The target is an EexN family lipoprotein from Gammaproteobacteria.

Target sequence: MKKLLLTLPFAALLTACGPASVEDLMEDPEKLGKILEDCSMKMAQGKDTNTEECQNAYEAQKRMAGNMMEGMMKQMGL

Starting antibody Fv, numbered sequentially along each chain: VH: QITLKESGPTLVKPTQTLTLTCTFSGFSLNTPRVVMSWIRQPPGKALEWLASILSTGSQLYNPSLKSRLTVTKDTSKNQVVLTMTNMDPVDTATYYCARLFLFLVLYWGQGTLVTVSS VL: DIQMTQSPSSLSTSVGDRVTITCRASQDIDTFLAWYQQKPGKAPKLLIYDASKLQSGVASRFSGSGSGTDFTFTISSLQPEDVATYFCQQYMFVPPTFGQGTKLEIK

Co-folded model of the target and the binder:
Amino acid sequence: MKKLLLTLPFAALLTACGPASVEDLMEDPEKLGKILEDCSMKMAQGKDTNTEECQNAYEAQKRMAGNMMEGMMKQMGL
Amino acid sequence: QITLKESGPTLVKPTQTLTLTCTFSGFSLNTPRVVMSWIRQPPGKALEWLASILSTGSQLYNPSLKSRLTVTKDTSKNQVVLTMTNMDPVDTATYYCARLFLFLVLYWGQGTLVTVSS
Amino acid sequence: DIQMTQSPSSLSTSVGDRVTITCRASQDIDTFLAWYQQKPGKAPKLLIYDASKLQSGVASRFSGSGSGTDFTFTISSLQPEDVATYFCQQYMFVPPTFGQGTKLEIK
């Protein structure tokens, strides 16, 4: 994992290329949590949360909850 | 088997700092996607989320209480610690340790009642 | 913060009756709603997530429905062991917030 990040061009590590994908957020709970916090702050300020960043975060959360429940059922032999 | 247990003082005086420890077993904080949280319930009132700490050490706090809260972890001891400053009688509540999946609560501790009075 | 309002605050009914509890969110929370059961002297237990999905091991007499701002929790036929407080939780926005609870009793 860490070695793969070291092979990317330095400019490619900059996050200026747009919002993280749903799949990226599902693999990065720390980033997902921060985005959910930021989107909640925007909503509290009356700002628009119908943005790609916020909508991707909500979708990632929904998929992760479903996947977690399926994994728990499979682990229990159900 | 997953267990969570809260420990600490059950009586504190106004202005004092509360420190509560959650000791858990059946999993490790090194497990991916583990979120440990503190949630309280004042008598006769709704549950209130206080703080979360991720396996990475990142913390999230309830904005209304953020200036009074600190959450930390000790992975080797399977412990998470809540510190809450400047306690007041309105902070009287049952305090729960919880394991979350993001913000969905999967496992609850039994809770510990903390009373704040002179 | 998203306010979660439950109705009724308490309910006394008979074994075998259908029980309905409602939960209203102050803003659209899609289906990011959970229902918990808390029996006297016990830690809460997750029953339903994603508004309508039963947690593993939960009896089929429990159900949930709704989306957006209006949600319903139903016990199709009340059993004696269902005496508890039931509360909802939204988990779309930070901070996650909870309803005040509905205390369910047997007549």
């Amino acid at each position: 994992m860490k070695k793969l990040l070291l092979t990317l061009p330095f400019a490619a590590l900059l996050t200026a290329c747009g919002p993280a994908s749903v799949e990226d957020l599902m693999e990065d709970p720390e980033k997902l949590g921060k985005i959910l916090e930021d989107c909640s702050m925007k909503m509290a300020q009356g700002k628009d949360t119908n943005t790609e960043e916020c909508q991707n975060a909500y979708e990632a959360q929904k998929r992760m909850a479903g996947n977690m429940m399926e994994g728990m059922m499979k682990q229990m032999g159900l | 088997q997953i267990t969570l247990k809260e420990s600490g003082p059950t009586l504190v005086k106004p202005t004092q700092t509360l420190t509560l420890t959650c000791t858990f077993s059946g999993f490790s904080l090194n497990t991916p996607r583990v979120v440990m949280s503190w949630i309280r319930q004042p008598p006769g009132k709704a549950l209130e989320w206080l703080a979360s700490i991720l396996s990475t050490g990142s913390q999230l706090y309830n904005p209304s209480l953020k200036s009074r809260l600190t959450v930390t972890k000790d992975t080797s001891k399977n412990q998470v610690v809540l510190t809450m400053t400047n306690m007041d009688p309105v902070d009287t509540a049952t305090y729960y340790c919880a394991r979350l999946f993001l913000f969905l609560v999967l496992y609850w501790g039994q809770g510990t009642l903390v009373t704040v009075s002179s | 913060d998203i306010q979660m309002t439950q109705s009724p605050s308490s309910l006394s009914t008979s074994v075998g009756d259908r029980v309905t509890i409602t939960c209203r969110a102050s803003q659209d929370i899609d289906t990011f709603l959970a229902w918990y059961q808390q029996k006297p002297g016990k830690a809460p237990k997750l029953l339903i997530y994603d508004a309508s999905k039963l947690q593993s091991g939960v009896a089929s007499r429990f159900s949930g429905s709704g989306s957006g701002t209006d949600f319903t929790f139903t016990i199709s036929s009340l059993q004696p062991e269902d005496v508890a407080t039931y509360f909802c939780q939204q988990y779309m926005f930070v901070p996650p917030t909870f309803g005040q609870g509905t205390k369910l009793e047997i007549k």

Every structure and every effect on binding described here comes from computation, not from experiment.

Round 1 makes heavy T56S in the starting design, the first template. The predicted outcome is no real change in affinity. The serine, in CDR-H2, hydrogen-bonds to target E30. The starting design cannot be placed reliably on the target, so it is unclear whether the threonine hydroxyl does the same. The template keeps threonine.

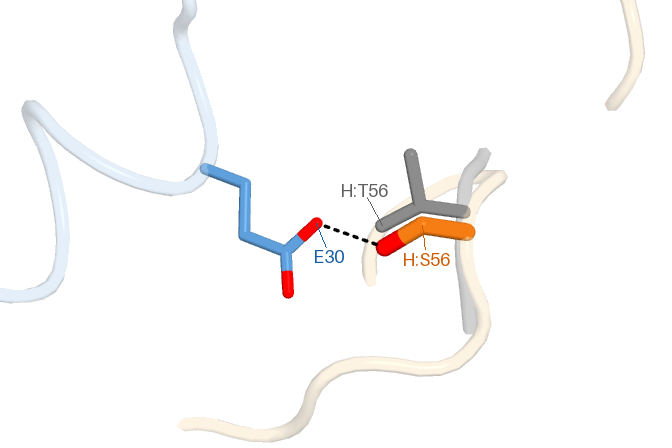
Heavy T56S beside target E30, with the old side chain in gray, the new one in orange and the target in blue. Here and below, any dashes link polar atoms that lie close in one sampled model; some don't hold up in repeat predictions, and the text doesn't count them.

Round 2 enters light D30Y, a predicted regression from the template. This CDR-L1 substitution trades a small acid for a neutral aromatic ring. Neither version has a dependable pose, so the lost charge is only a possible cause. Aspartate stays.

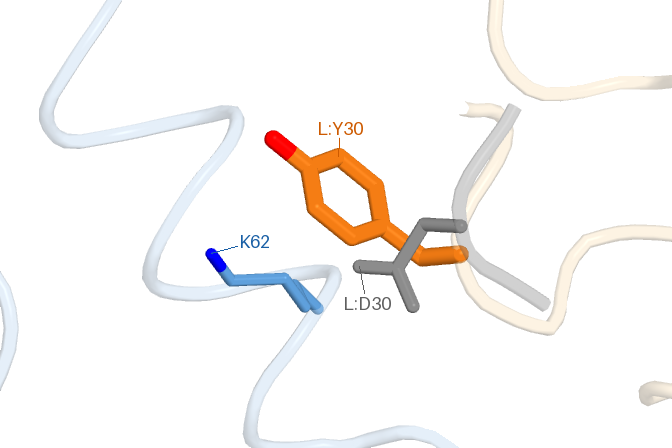
Light D30Y near target K62, with the old binder laid onto the new pose.

Round 3 assesses heavy L102M, and the variant is modelled to bind about as strongly as the template. Methionine keeps this CDR-H3 position hydrophobic while adding flexibility, but both complexes are too uncertain for their contacts to be compared. The substitution is not kept.

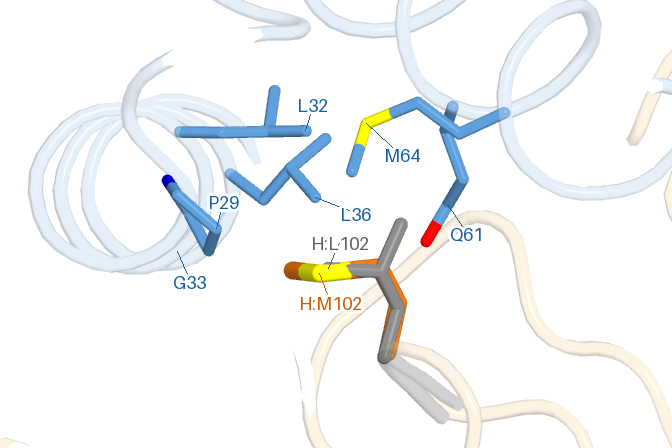
Heavy L102M with target P29, L32, G33, L36, Q61 and M64.

In round 4, the light D30E variant's affinity is estimated to be close to the template's, which stays as it is. The binding geometry remains unresolved. Glutamate preserves the negative charge that tyrosine removes, so the two results together suggest that charge matters more here than exact length.

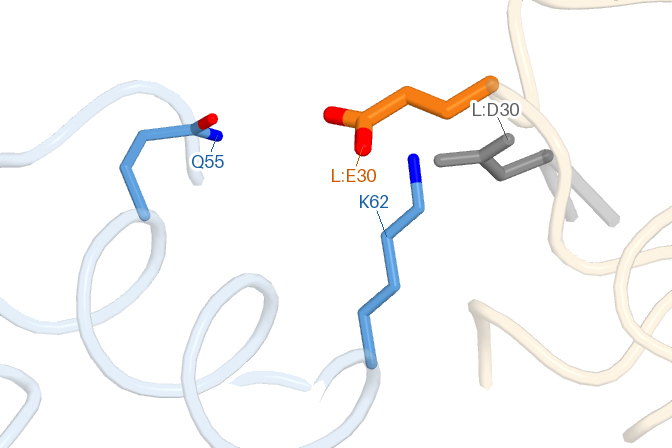
Light D30E with target Q55 and K62.

In round 5, heavy F103R appears inconsequential for predicted binding. Replacing an aromatic ring in CDR-H3 with a positive charge is a large chemical change, but without a trustworthy pose on either side, no contact explains the tolerance. Phenylalanine stays.

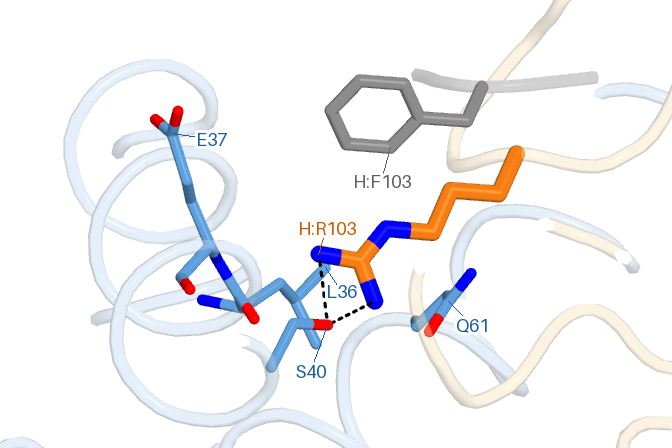
Heavy F103R with target L36, E37, S40 and Q61.

Round 6 makes light F93Y, which is expected to bind on par with the template. The CDR-L3 tyrosine rests against target S40 and M43, while the phenylalanine's contacts cannot be assigned in this template. The added hydroxyl seems to bring little, and it is not carried forward.

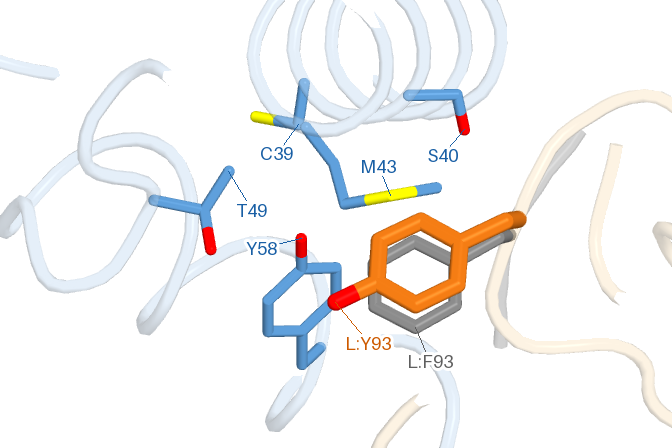
Light F93Y with target C39, S40, M43, T49 and Y58.

For light Y49M in round 7, the prediction is essentially unchanged affinity. A flexible hydrophobic chain replaces a framework aromatic, and neither version settles clearly enough on the target to show what it touches. The template keeps tyrosine.

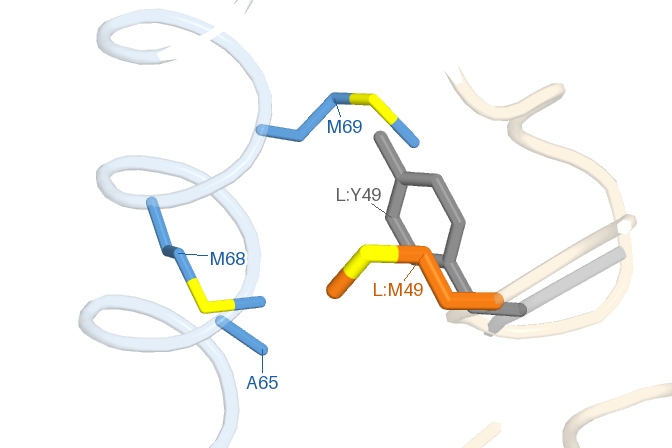
Light Y49M with target A65, M68 and M69.

Round 8 enters heavy R33L, a predicted improvement on the template. With arginine at this CDR-H1 position the complex is ill defined; with leucine it has a credible pose, and the side chain lies against target P29 and M64. Both are nonpolar, so they probably suit a compact hydrocarbon better than a charged group that is costly to take out of water. This variant becomes the template.

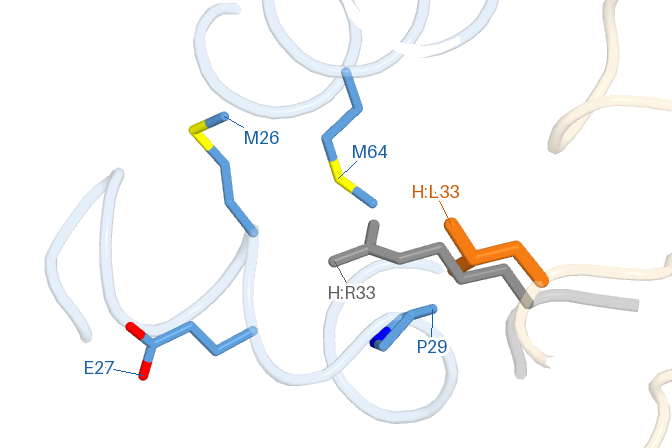
Heavy R33L with target M26, E27, P29 and M64.

Round 9 assesses light F32Y, and the variant is modelled to bind less strongly than the template. The CDR-L1 phenylalanine nestles among target Y58, Q61 and K62, whereas the tyrosine variant can no longer be placed with confidence. The site may lack either room or a hydrogen-bond partner for the hydroxyl. Phenylalanine stays.

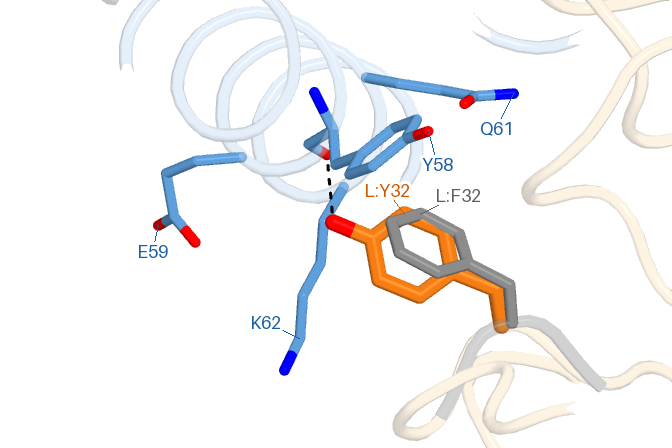
Light F32Y with target Y58, E59, Q61 and K62.

In round 10, the heavy V35Y variant's affinity is estimated to be higher than the template's. Valine at this CDR-H1 position makes no consistent contact with the target, and tyrosine only grazes target G33. So faint a contact hardly explains the gain, though the larger ring might fill space or support neighbouring loops. The template now carries heavy R33L + heavy V35Y.

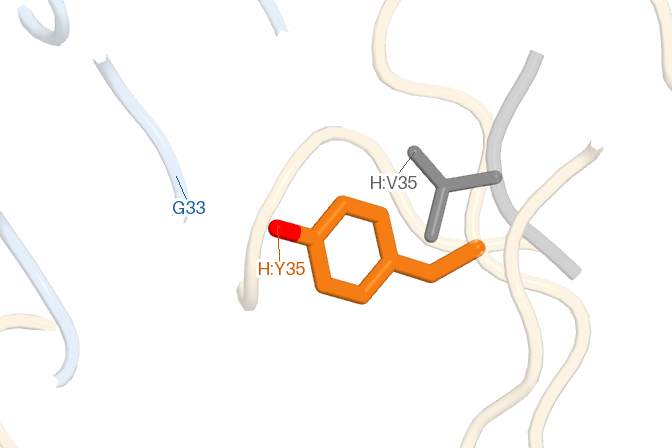
Heavy V35Y with target G33.

In round 11, light Y91L appears strongly detrimental to predicted binding. Both residues hydrogen-bond to target Q61 through the backbone at this CDR-L3 position, so the differences lie elsewhere. Heavy L102 loses its packing against target L36, and light V94 its packing against target S40, while heavy T56 gains a hydrogen bond to target E30. Leucine may shift the surrounding loops at a cost that the new bond does not repay. The substitution is dropped.

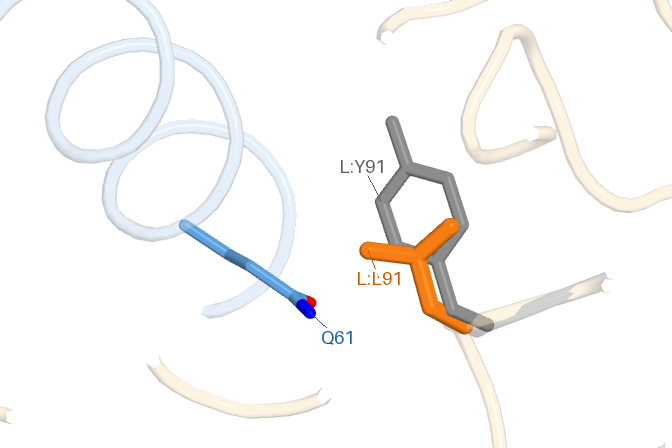
Light Y91L with target Q61.

Round 12 makes light Y49S, which is expected to bind more weakly than the template. The framework tyrosine leans on target M69, while serine holds no lasting contact with the target. It is probably too short and polar to cover the methionine, and tyrosine stays.

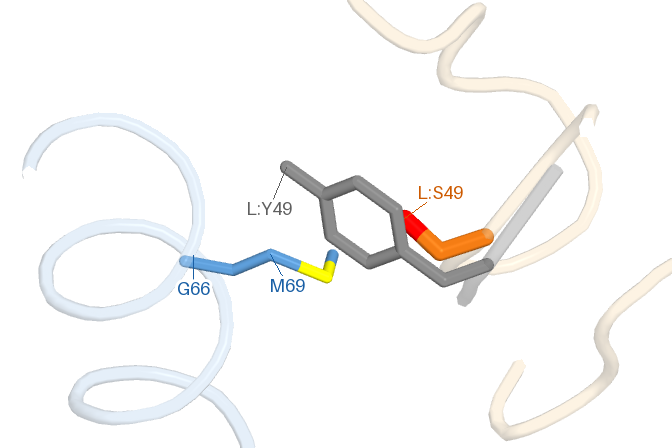
Light Y49S with target G66 and M69.

For light Y49F in round 13, the prediction is no appreciable change in affinity. Phenylalanine keeps the contact with target M69 and also meets target A65 and G66. Taken with the loss for serine and the neutral result for methionine on the first template, this suggests that hydrophobic bulk matters here and the hydroxyl is dispensable. The template is unchanged.

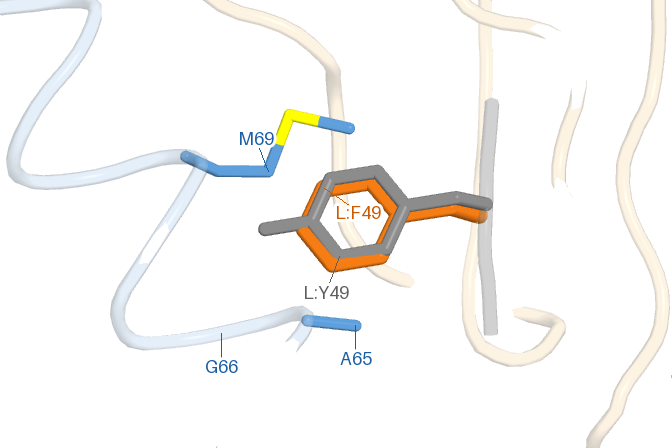
Light Y49F with target A65, G66 and M69.

Round 14 enters light V94L, a large predicted improvement on the template. The CDR-L3 valine sits against target S40 and makes a backbone hydrogen bond to it. Leucine keeps that bond but packs against target E37 instead, plausibly because its extra length reaches the nonpolar stem of the glutamate. Elsewhere, heavy F103 gains contact with target L36 and light F93 loses contact with target S40, so the benefit may partly reflect a wider adjustment of the interface. Light V94L joins the template.

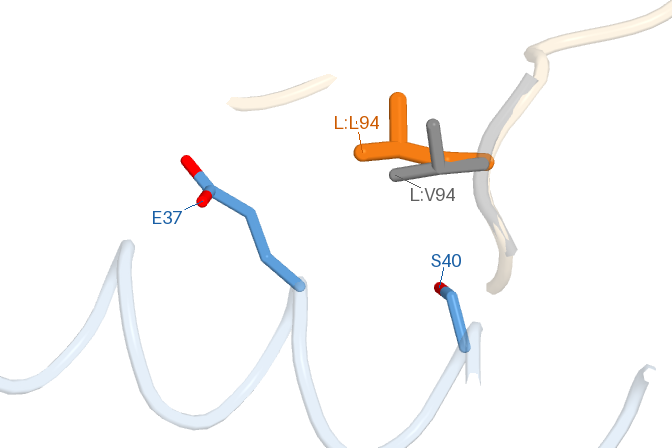
Light V94L with target E37 and S40.

Round 15 assesses light Y91T, and the variant is modelled to bind about as strongly as the template. The backbone hydrogen bond to target Q61 persists. Heavy L102 leaves target L36, as it does with light Y91L, but here it gains a backbone hydrogen bond to target Q61 and packing against target M64 and A65, which may compensate. An aromatic ring therefore seems unnecessary in this setting. Leucine and threonine are tested on different templates, so their contrast cannot be put down to the side chains alone. Tyrosine stays.

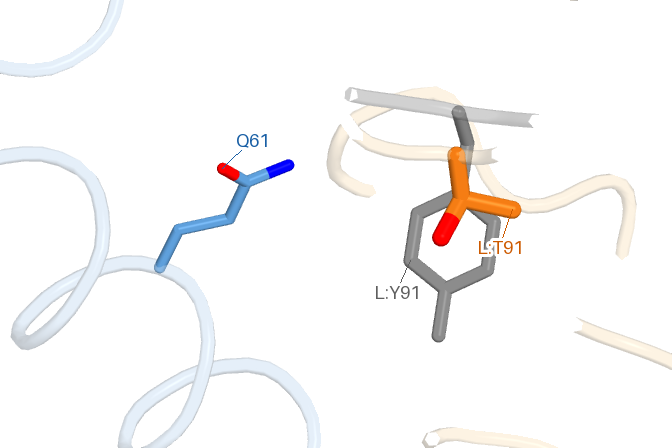
Light Y91T with target Q61.

In round 16, the heavy L60Y variant's affinity is estimated to be close to the template's. Both side chains pack against target E37 from CDR-H2, and tyrosine adds a hydrogen bond to it. Heavy L102 meanwhile exchanges its contact with target L36 for a backbone hydrogen bond to target Q61. The new bonds may only offset the lost packing and the cost of displacing water. The substitution is not kept.

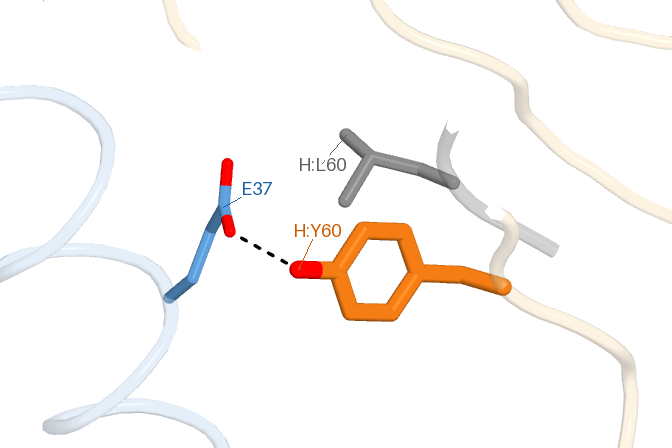
Heavy L60Y with target E37.

The best design overall is heavy R33L + heavy V35Y + light V94L. It is predicted to bind far more strongly than the starting design, and its interface is modelled with confidence.

Final sequence: VH: QITLKESGPTLVKPTQTLTLTCTFSGFSLNTPLVYMSWIRQPPGKALEWLASILSTGSQLYNPSLKSRLTVTKDTSKNQVVLTMTNMDPVDTATYYCARLFLFLVLYWGQGTLVTVSS VL: DIQMTQSPSSLSTSVGDRVTITCRASQDIDTFLAWYQQKPGKAPKLLIYDASKLQSGVASRFSGSGSGTDFTFTISSLQPEDVATYFCQQYMFLPPTFGQGTKLEIK

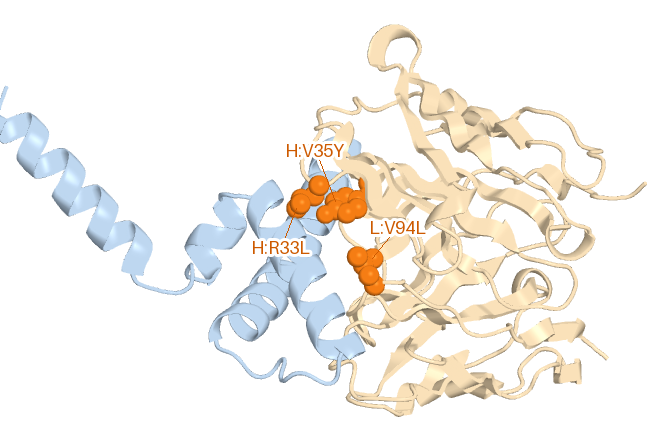
The whole final complex, with the target in pale blue, the binder in pale orange and the side chains that differ from the start as orange spheres.

Against this target, the predictions favor hydrophobic coverage of a helical, methionine-rich surface. On the heavy chain, P32 and L33 cover target P29, and heavy L33 also reaches target M64. Heavy F101 lies over target M64, A65 and M68, heavy L106 adds to the cover of target M68, and heavy L102 and F103 meet target L36. Leucine is preferred to arginine at heavy 33, and tyrosine to valine at heavy 35, although the latter position contributes little direct contact.

On the light chain, the predictions favor leucine at 94, against target E37 and with a backbone bond to target S40. They also favor phenylalanine at light 32, among target Y58, Q61 and K62, and a bulky hydrophobic residue at light 49, over target M69. An acid suits light 30, which forms a salt bridge with target K62 in the final model, beside a hydrogen bond from light T31 to the same lysine.

The substitutions to avoid, as predicted, are tyrosine at light 30 or 32, serine at light 49 and especially leucine at light 91. An extra hydrogen bond, such as the one from tyrosine at heavy 60, is not enough by itself to raise predicted affinity.